Researcher: How does this 88-residue minibinder sit on its target, a bacterial DUF559 domain-containing protein?

Target: MSLRGDSLYFPYNPALVARAKILRKNMTSTERKLWFEYLRQFPLKVYRQRPIDHYIVDFFCPKLKLVIEVDGETHFIDEAQEYDRVRSEILQGYGLKILRFTNDEVLQNFSAVCTSIEENLPF

Starting binder: MSKLEELKLKMEGLVRIIEFNENNIKEEKQIIKNKEEFVKNNPGKVTQKYLQELPMHKVFLEQHKEYLKEAKVNYVKTAKEYEKVAAQ

Predicted starting complex, target first:
């Protein structure tokens, strides 16, 4: 018997699927580092560039209700900052926890990033 | 985007969150009811896994109720802010 978290279902806009596929093929170097060096081998399934609601999240672990994002863009676009605040509120309203790391944290302090993510495991 | 557009997007998202939690509350209530009936009607046949799942669904139910309450409060607050900004 599966738990409620096993449904893995959150509503999403189907129009985002094509864009999500493009983003998976064009991950930033920082996202690629986090994925290939850590998240791909994570004990629980992690999806890359997953549509949720009207948004695409960088990494998503359904069992943990955990979104992981590498922040590389908000400092350059004021409109993006307002959108990002609403986005965070909506995602959190679904019960999702959001972990955000800067590009520098992933590149310069990788082990601490991995530890922060690992702390969310029930083990 | 304008402040009004931001608030409108937030209200629309809160409606989706409300609906999501309402649906999950209904689902969890049905799951709990079915499991409680099974336990009552099948004494001695209940596995340890089954006994562990019931409290978990009760926790999920309470979480959805909490998120629903918060989303409704946030909707009202956001709608009031929208009216205030629109009047400027």

Modeller: The structures and binding changes here are all computed predictions, with nothing measured at the bench. The binder leads with helix 1, where I17 rests on target I90, G93 and Y94, and F20 on target F10, P11 and Y94. Binder R16 forms a salt bridge with target D53 and a hydrogen bond with target H54. Binder K10 pairs with target E89, while binder E6 lies near the like-charged target E82. Outside that helix, binder M1 makes a backbone hydrogen bond to target E79, and Y67 in helix 2 touches target G95.

Researcher: Does the binder's I17Y mutant lose affinity for the target?

Modeller: Yes, a large loss is predicted. Isoleucine fits against target I90, G93 and Y94, whereas the tyrosine mutant cannot be placed reliably. A long ring with a polar tip probably overfills that spot.

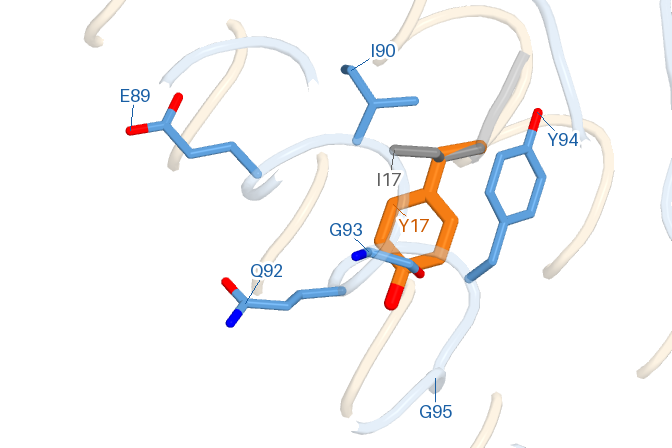
I17Y overlaid on the earlier pose near target I90, G93 and Y94, with the old side chain gray, the new one orange and target residues blue. In every panel, a dashed line is a polar contact in that particular model; only those that persist from model to model count as bonds in the text.

Researcher: Is L9Y, in helix 1, predicted to improve on the parent, our best design so far?

Modeller: No, it is a long step backward. Binder L9 has no steady partner on the target, yet the mutant loses any dependable pose. The contacts don't explain this.

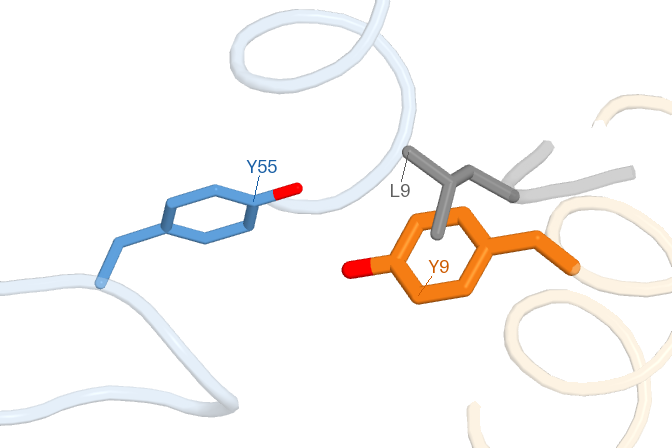
L9Y on the binder, shown with target Y55.

Researcher: Tighter or looser binding after N21D?

Modeller: Much looser, by prediction. Binder N21 only grazes target G93, and with aspartate the docking becomes uncertain. A negative charge may sit badly near the end of that target helix, where backbone carbonyls tend to be exposed.

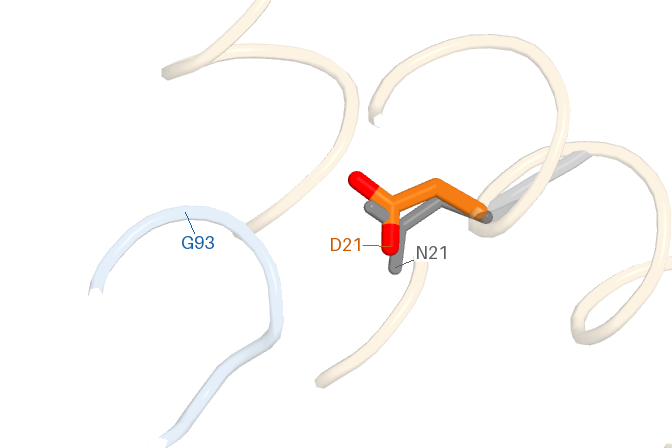
N21D overlaid on the earlier pose beside target G93.

Researcher: Is the interaction likely to be reinforced by F20L/M56I?

Modeller: No, likely undermined severely, with no trustworthy pose left. Binder F20 spans target F10, P11 and Y94, while M56 in helix 2 has no lasting contact. Leucine may be too small to replace the aromatic face, though the pair doesn't isolate that effect.

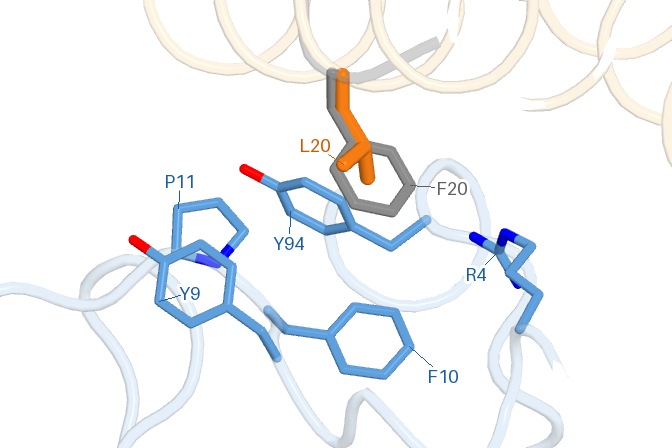
F20L overlaid on the earlier pose near target F10, P11 and Y94.

Researcher: Tell me whether R16L affects how the binder binds.

Modeller: It seems to: predicted binding weakens sharply. Leucine can supply neither the salt bridge to target D53 nor the hydrogen bond to target H54, which may be why the mutant finds no clear position.

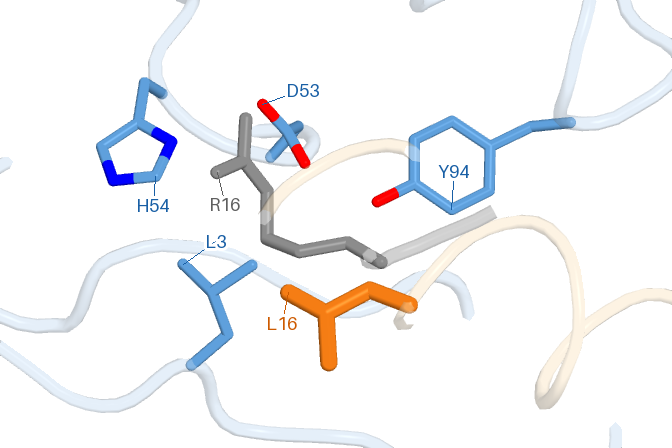
R16L with target L3, D53, H54 and Y94.

Researcher: Is binding lower or higher after M1Q?

Modeller: Lower, as modelled. The parent's first residue hydrogen-bonds to target E79, and the mutant's placement is uncertain. Since that is a backbone bond, it offers no obvious reason for the side chain to matter.

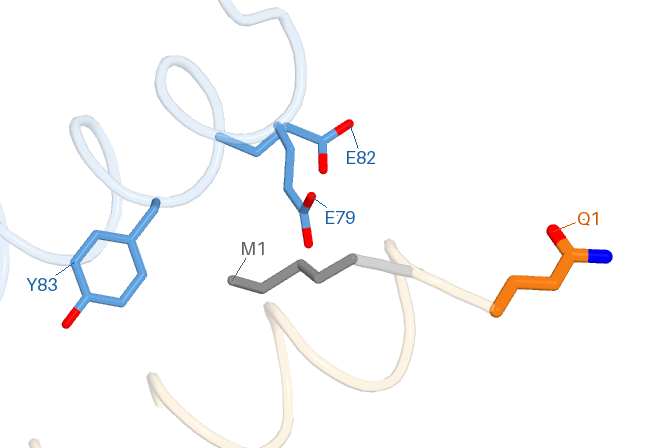
M1Q overlaid on the earlier pose near target E79, E82 and Y83.

Researcher: Does the I17Y/K35Y mutant lose affinity?

Modeller: Yes, predicted affinity falls steeply, and no reliable complex emerges. Binder K35, further along helix 1, has no steady target contact. Disturbed packing against target I90, G93 and Y94 is the likelier cause, since I17Y alone does similar harm.

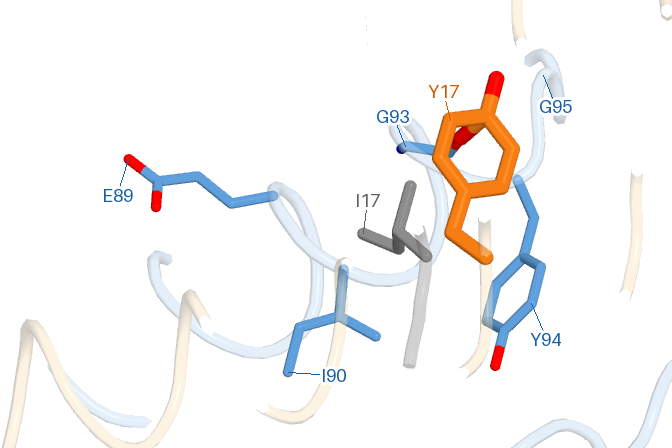
I17Y with target E89, I90, G93, Y94 and G95.

Researcher: Is F60Y, in helix 2, predicted to be an improvement?

Modeller: Yes, a large one, and this mutant becomes the parent. Neither ring holds a steady target contact at this stage. The binder shifts, and its M1 loses the bond to target E79. The added hydroxyl may favor a different seating, but the contacts don't show how.

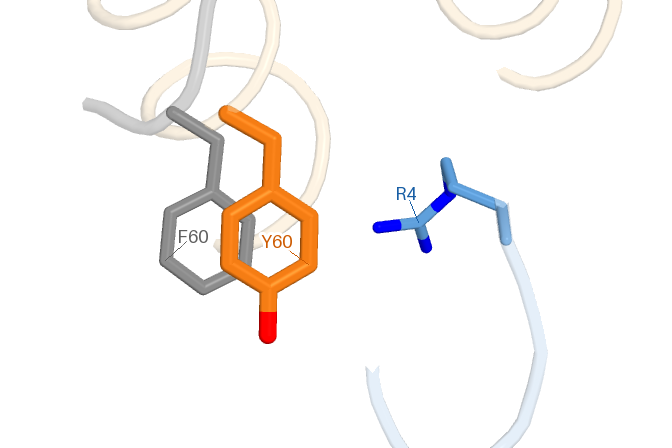
F60Y on the binder, shown with target R4.

Researcher: Tighter or looser after E28K?

Modeller: Neither, really, in the prediction, so the parent stays. The glutamate in helix 1 has no regular partner, and lysine just brushes target D6 as the pose shifts. Opposite charges meeting so lightly seem to add little.

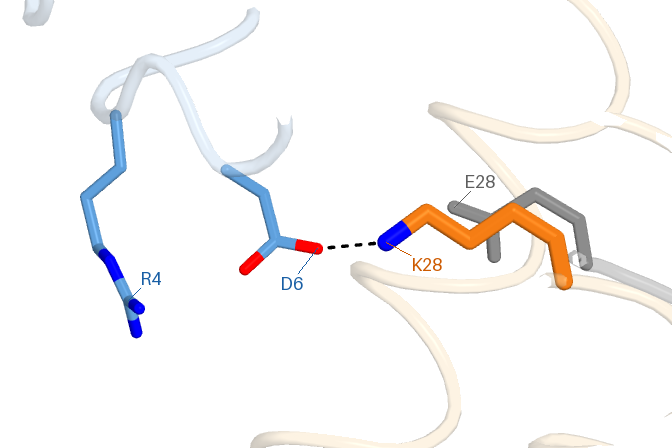
E28K with target R4 and D6.

Researcher: Is G13N/R16Y likely to reinforce the interaction?

Modeller: No, it is expected to undermine it badly, and the pose becomes unreliable. Binder G13 lightly touches target I90, where asparagine might crowd the helices. Tyrosine also removes the arginine that pairs with target D53 and lies against target H54. Either could be responsible.

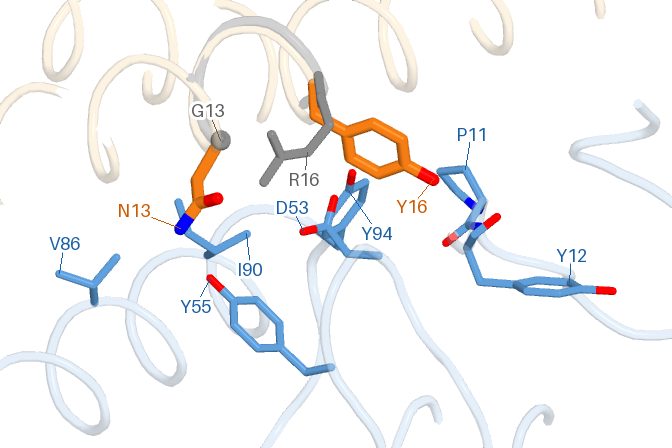
G13N/R16Y overlaid on the earlier pose near target D53, V86, I90 and Y94.

Researcher: Tell me whether E6Q/R16K affects binding.

Modeller: It seems to: computed binding is far weaker, with no settled placement. In this parent, E6 is near target E82 but also forms a salt bridge with target R85 and leans on V86, so glutamine removes an attraction along with a repulsion. Lysine keeps the charge at binder position 16 but may meet target D53 and H54 less well than arginine's broad tip. The effects can't be separated.

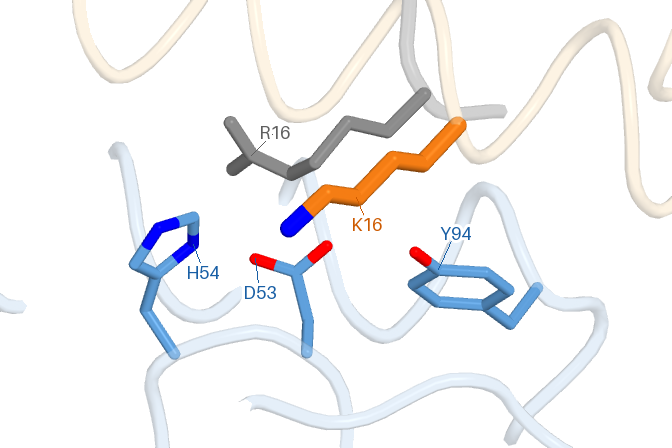
R16K with target D53, H54 and Y94.

Researcher: Is binding lower or higher after N21H?

Modeller: Higher, by prediction, and N21H is carried forward with F60Y. The parent's asparagine has no steady contact, whereas histidine hydrogen-bonds to the backbone of target G93 and rests against target Y94. A compact ring that can donate a hydrogen bond seems to suit this helix end as aspartate does not.

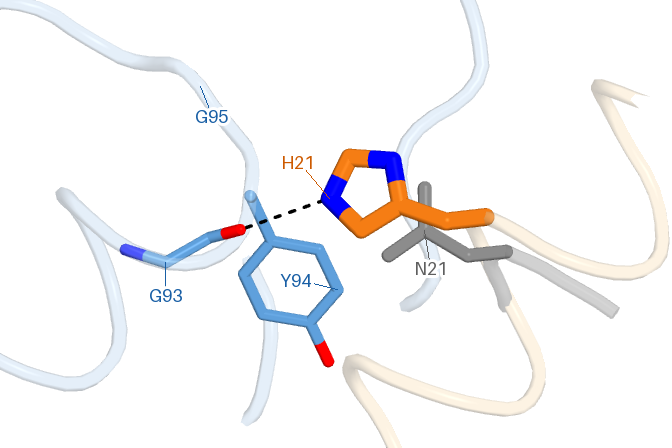
N21H with target G93, Y94 and G95.

Researcher: Does the H21Y mutant lose affinity?

Modeller: Yes, modelled affinity drops, so histidine stays. Tyrosine still lies against target Y94 and bonds to the backbones of both G93 and Y94, while binder K10 gains packing on target E89. Those contacts don't explain a loss. The pose shifts, so perhaps the longer ring costs some fit elsewhere.

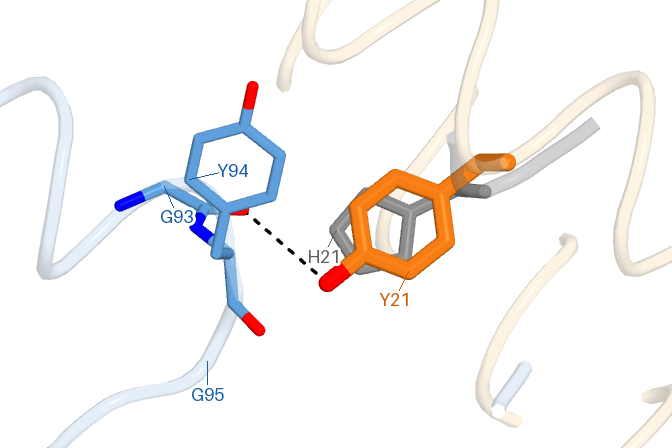
H21Y with target G93, Y94 and G95.

Researcher: Is E6R predicted to improve on the parent?

Modeller: No, they are roughly equal, and E6 stays. Arginine keeps the contact with target V86 and removes the like-charge pairing with target E82. Reversing the charge is apparently not enough to help.

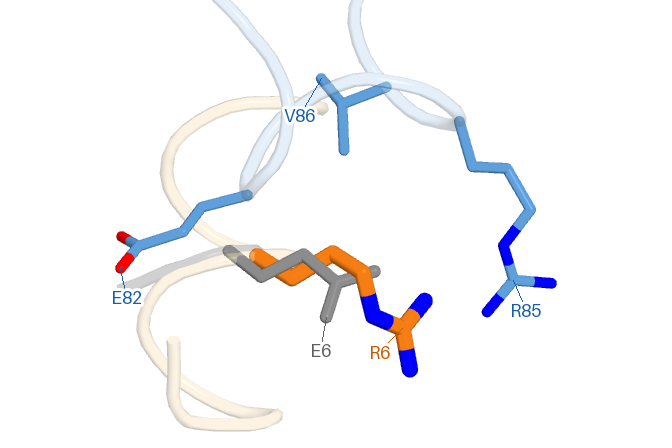
E6R with target E82, R85 and V86.

Researcher: Tighter or looser after R16H/H57Q?

Modeller: Looser, as computed. Histidine at binder position 16 hydrogen-bonds to target D53 and touches target L3, and binder L9 picks up target V86, but the salt bridge is gone. Position 57 in helix 2 has no steady contact either way. The lost charge pair is a plausible cause, though H57Q may contribute.

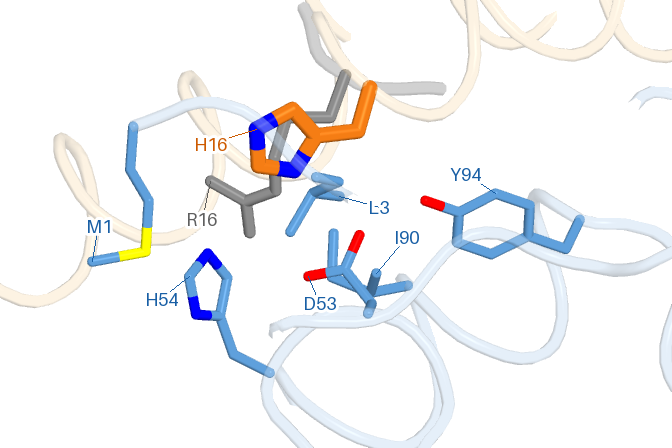
R16H with target L3, D53, H54 and Y94.

Researcher: Is the interaction likely to be reinforced by G13W?

Modeller: No, likely undermined greatly. Glycine just reaches target I90, and the tryptophan mutant has no credible docking. So large a side chain probably holds helix 1 off the target.

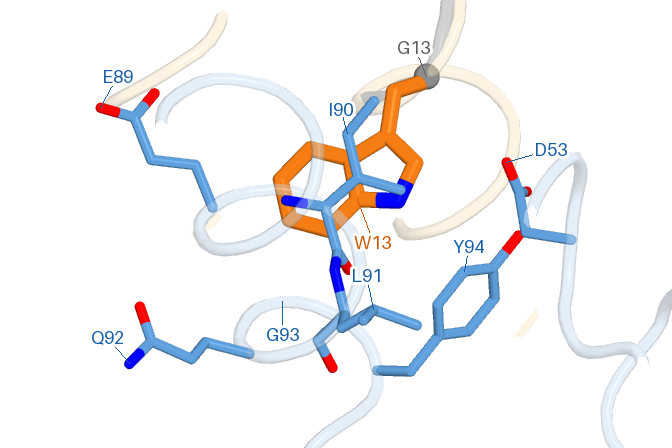
G13W overlaid on the earlier pose near target D53, I90 and Y94.

Researcher: Tell me whether L9F/I17Y affects binding.

Modeller: It seems to: predicted binding weakens drastically, and the pose is uncertain. Binder L9 only skims target I90, while I17 sits against target I90, G93 and Y94. Tyrosine is again the suspect, so this says little about phenylalanine at position 9.

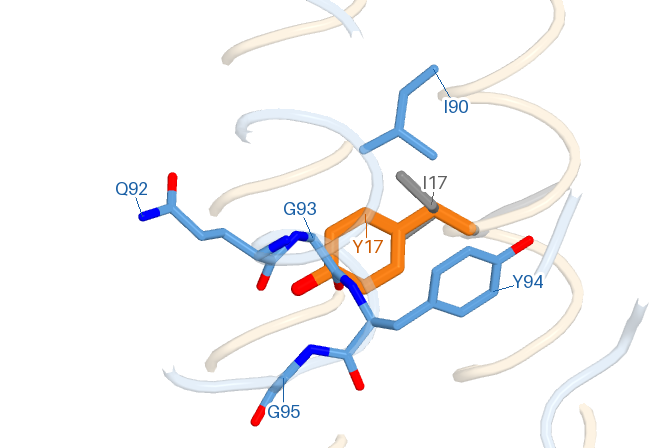
I17Y overlaid on the earlier pose near target I90, G93 and Y94.

Researcher: Is binding lower or higher after I31V?

Modeller: Neither; the prediction is essentially the same, and the parent is kept. Neither side chain steadily meets the target from this part of helix 1, so trimming a methyl group presumably costs little.

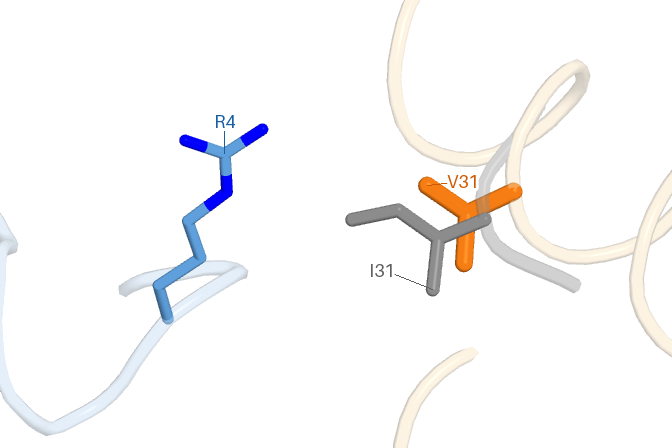
I31V on the binder, shown with target R4.

Researcher: Does the E6I/E28V mutant lose affinity?

Modeller: No, it gains predicted affinity, and both substitutions are kept. Binder E6 lies on target V86, near the negative charge of E82; isoleucine instead lies against target E79 and E82, presumably along their carbon stems. Binder V28 meets target G5, where glutamate has no steady contact. As the pose shifts, binder F20 reaches target S7, binder M56 reaches target L3, and binder H57 hydrogen-bonds to the backbone of target R4. Shedding negative charge beside an acidic surface may allow a closer fit, but neither substitution can take sole credit.

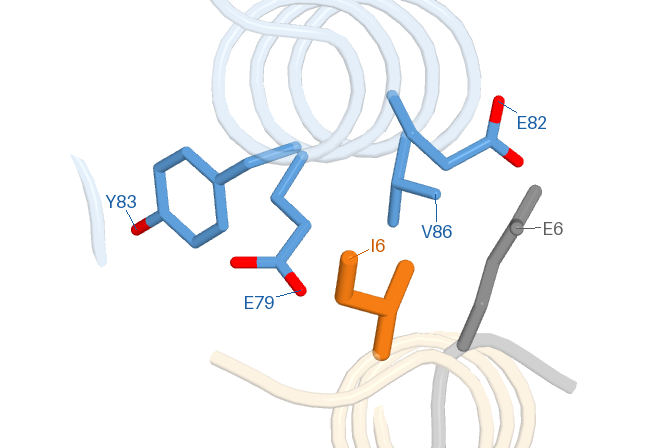
E6I with target E79, E82, Y83 and V86.

Researcher: Which design comes out best overall?

Modeller: The one carrying E6I/N21H/E28V/F60Y, which is predicted to bind far better than the start and has a confidently modelled interface.

Its sequence: MSKLEILKLKMEGLVRIIEFHENNIKEVKQIIKNKEEFVKNNPGKVTQKYLQELPMHKVYLEQHKEYLKEAKVNYVKTAKEYEKVAAQ

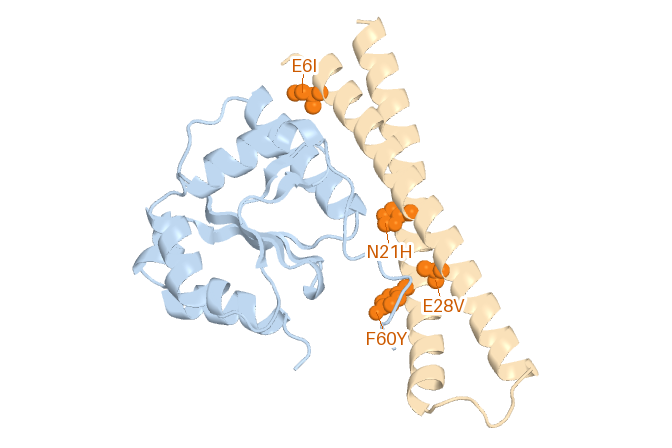
The whole final complex, with the target pale blue, the binder pale orange and the side chains changed by E6I/N21H/E28V/F60Y as orange spheres.

Researcher: What does this target want from a binder?

Modeller: The predictions favor a closely fitted hydrophobic center on helix 1: isoleucine at 17 against target I90, G93 and Y94, phenylalanine at 20 against target S7, F10, P11 and Y94, and glycine leaving room at 13. Beside it they favor arginine at 16 for target D53, and histidine at 21 for the backbone of target G93. Binder K10 pairs with target E89 and binder Y67 covers target G95, though neither is tested by substitution.

At the flanks, they favor uncharged, branched side chains at 6 and 28, taken together, and tyrosine at 60, which in the final complex lies on target L3 and D6 as helix 2 meets the target's N-terminal loop.

They argue against bulky rings at 13 or 17, tyrosine at 9, aspartate or tyrosine at 21, and glutamine at 1. Every mutant replacing binder R16 or F20 also fares worse, although most carry another substitution. Extra contacts alone are a poor guide, since H21Y adds some and still lowers predicted binding.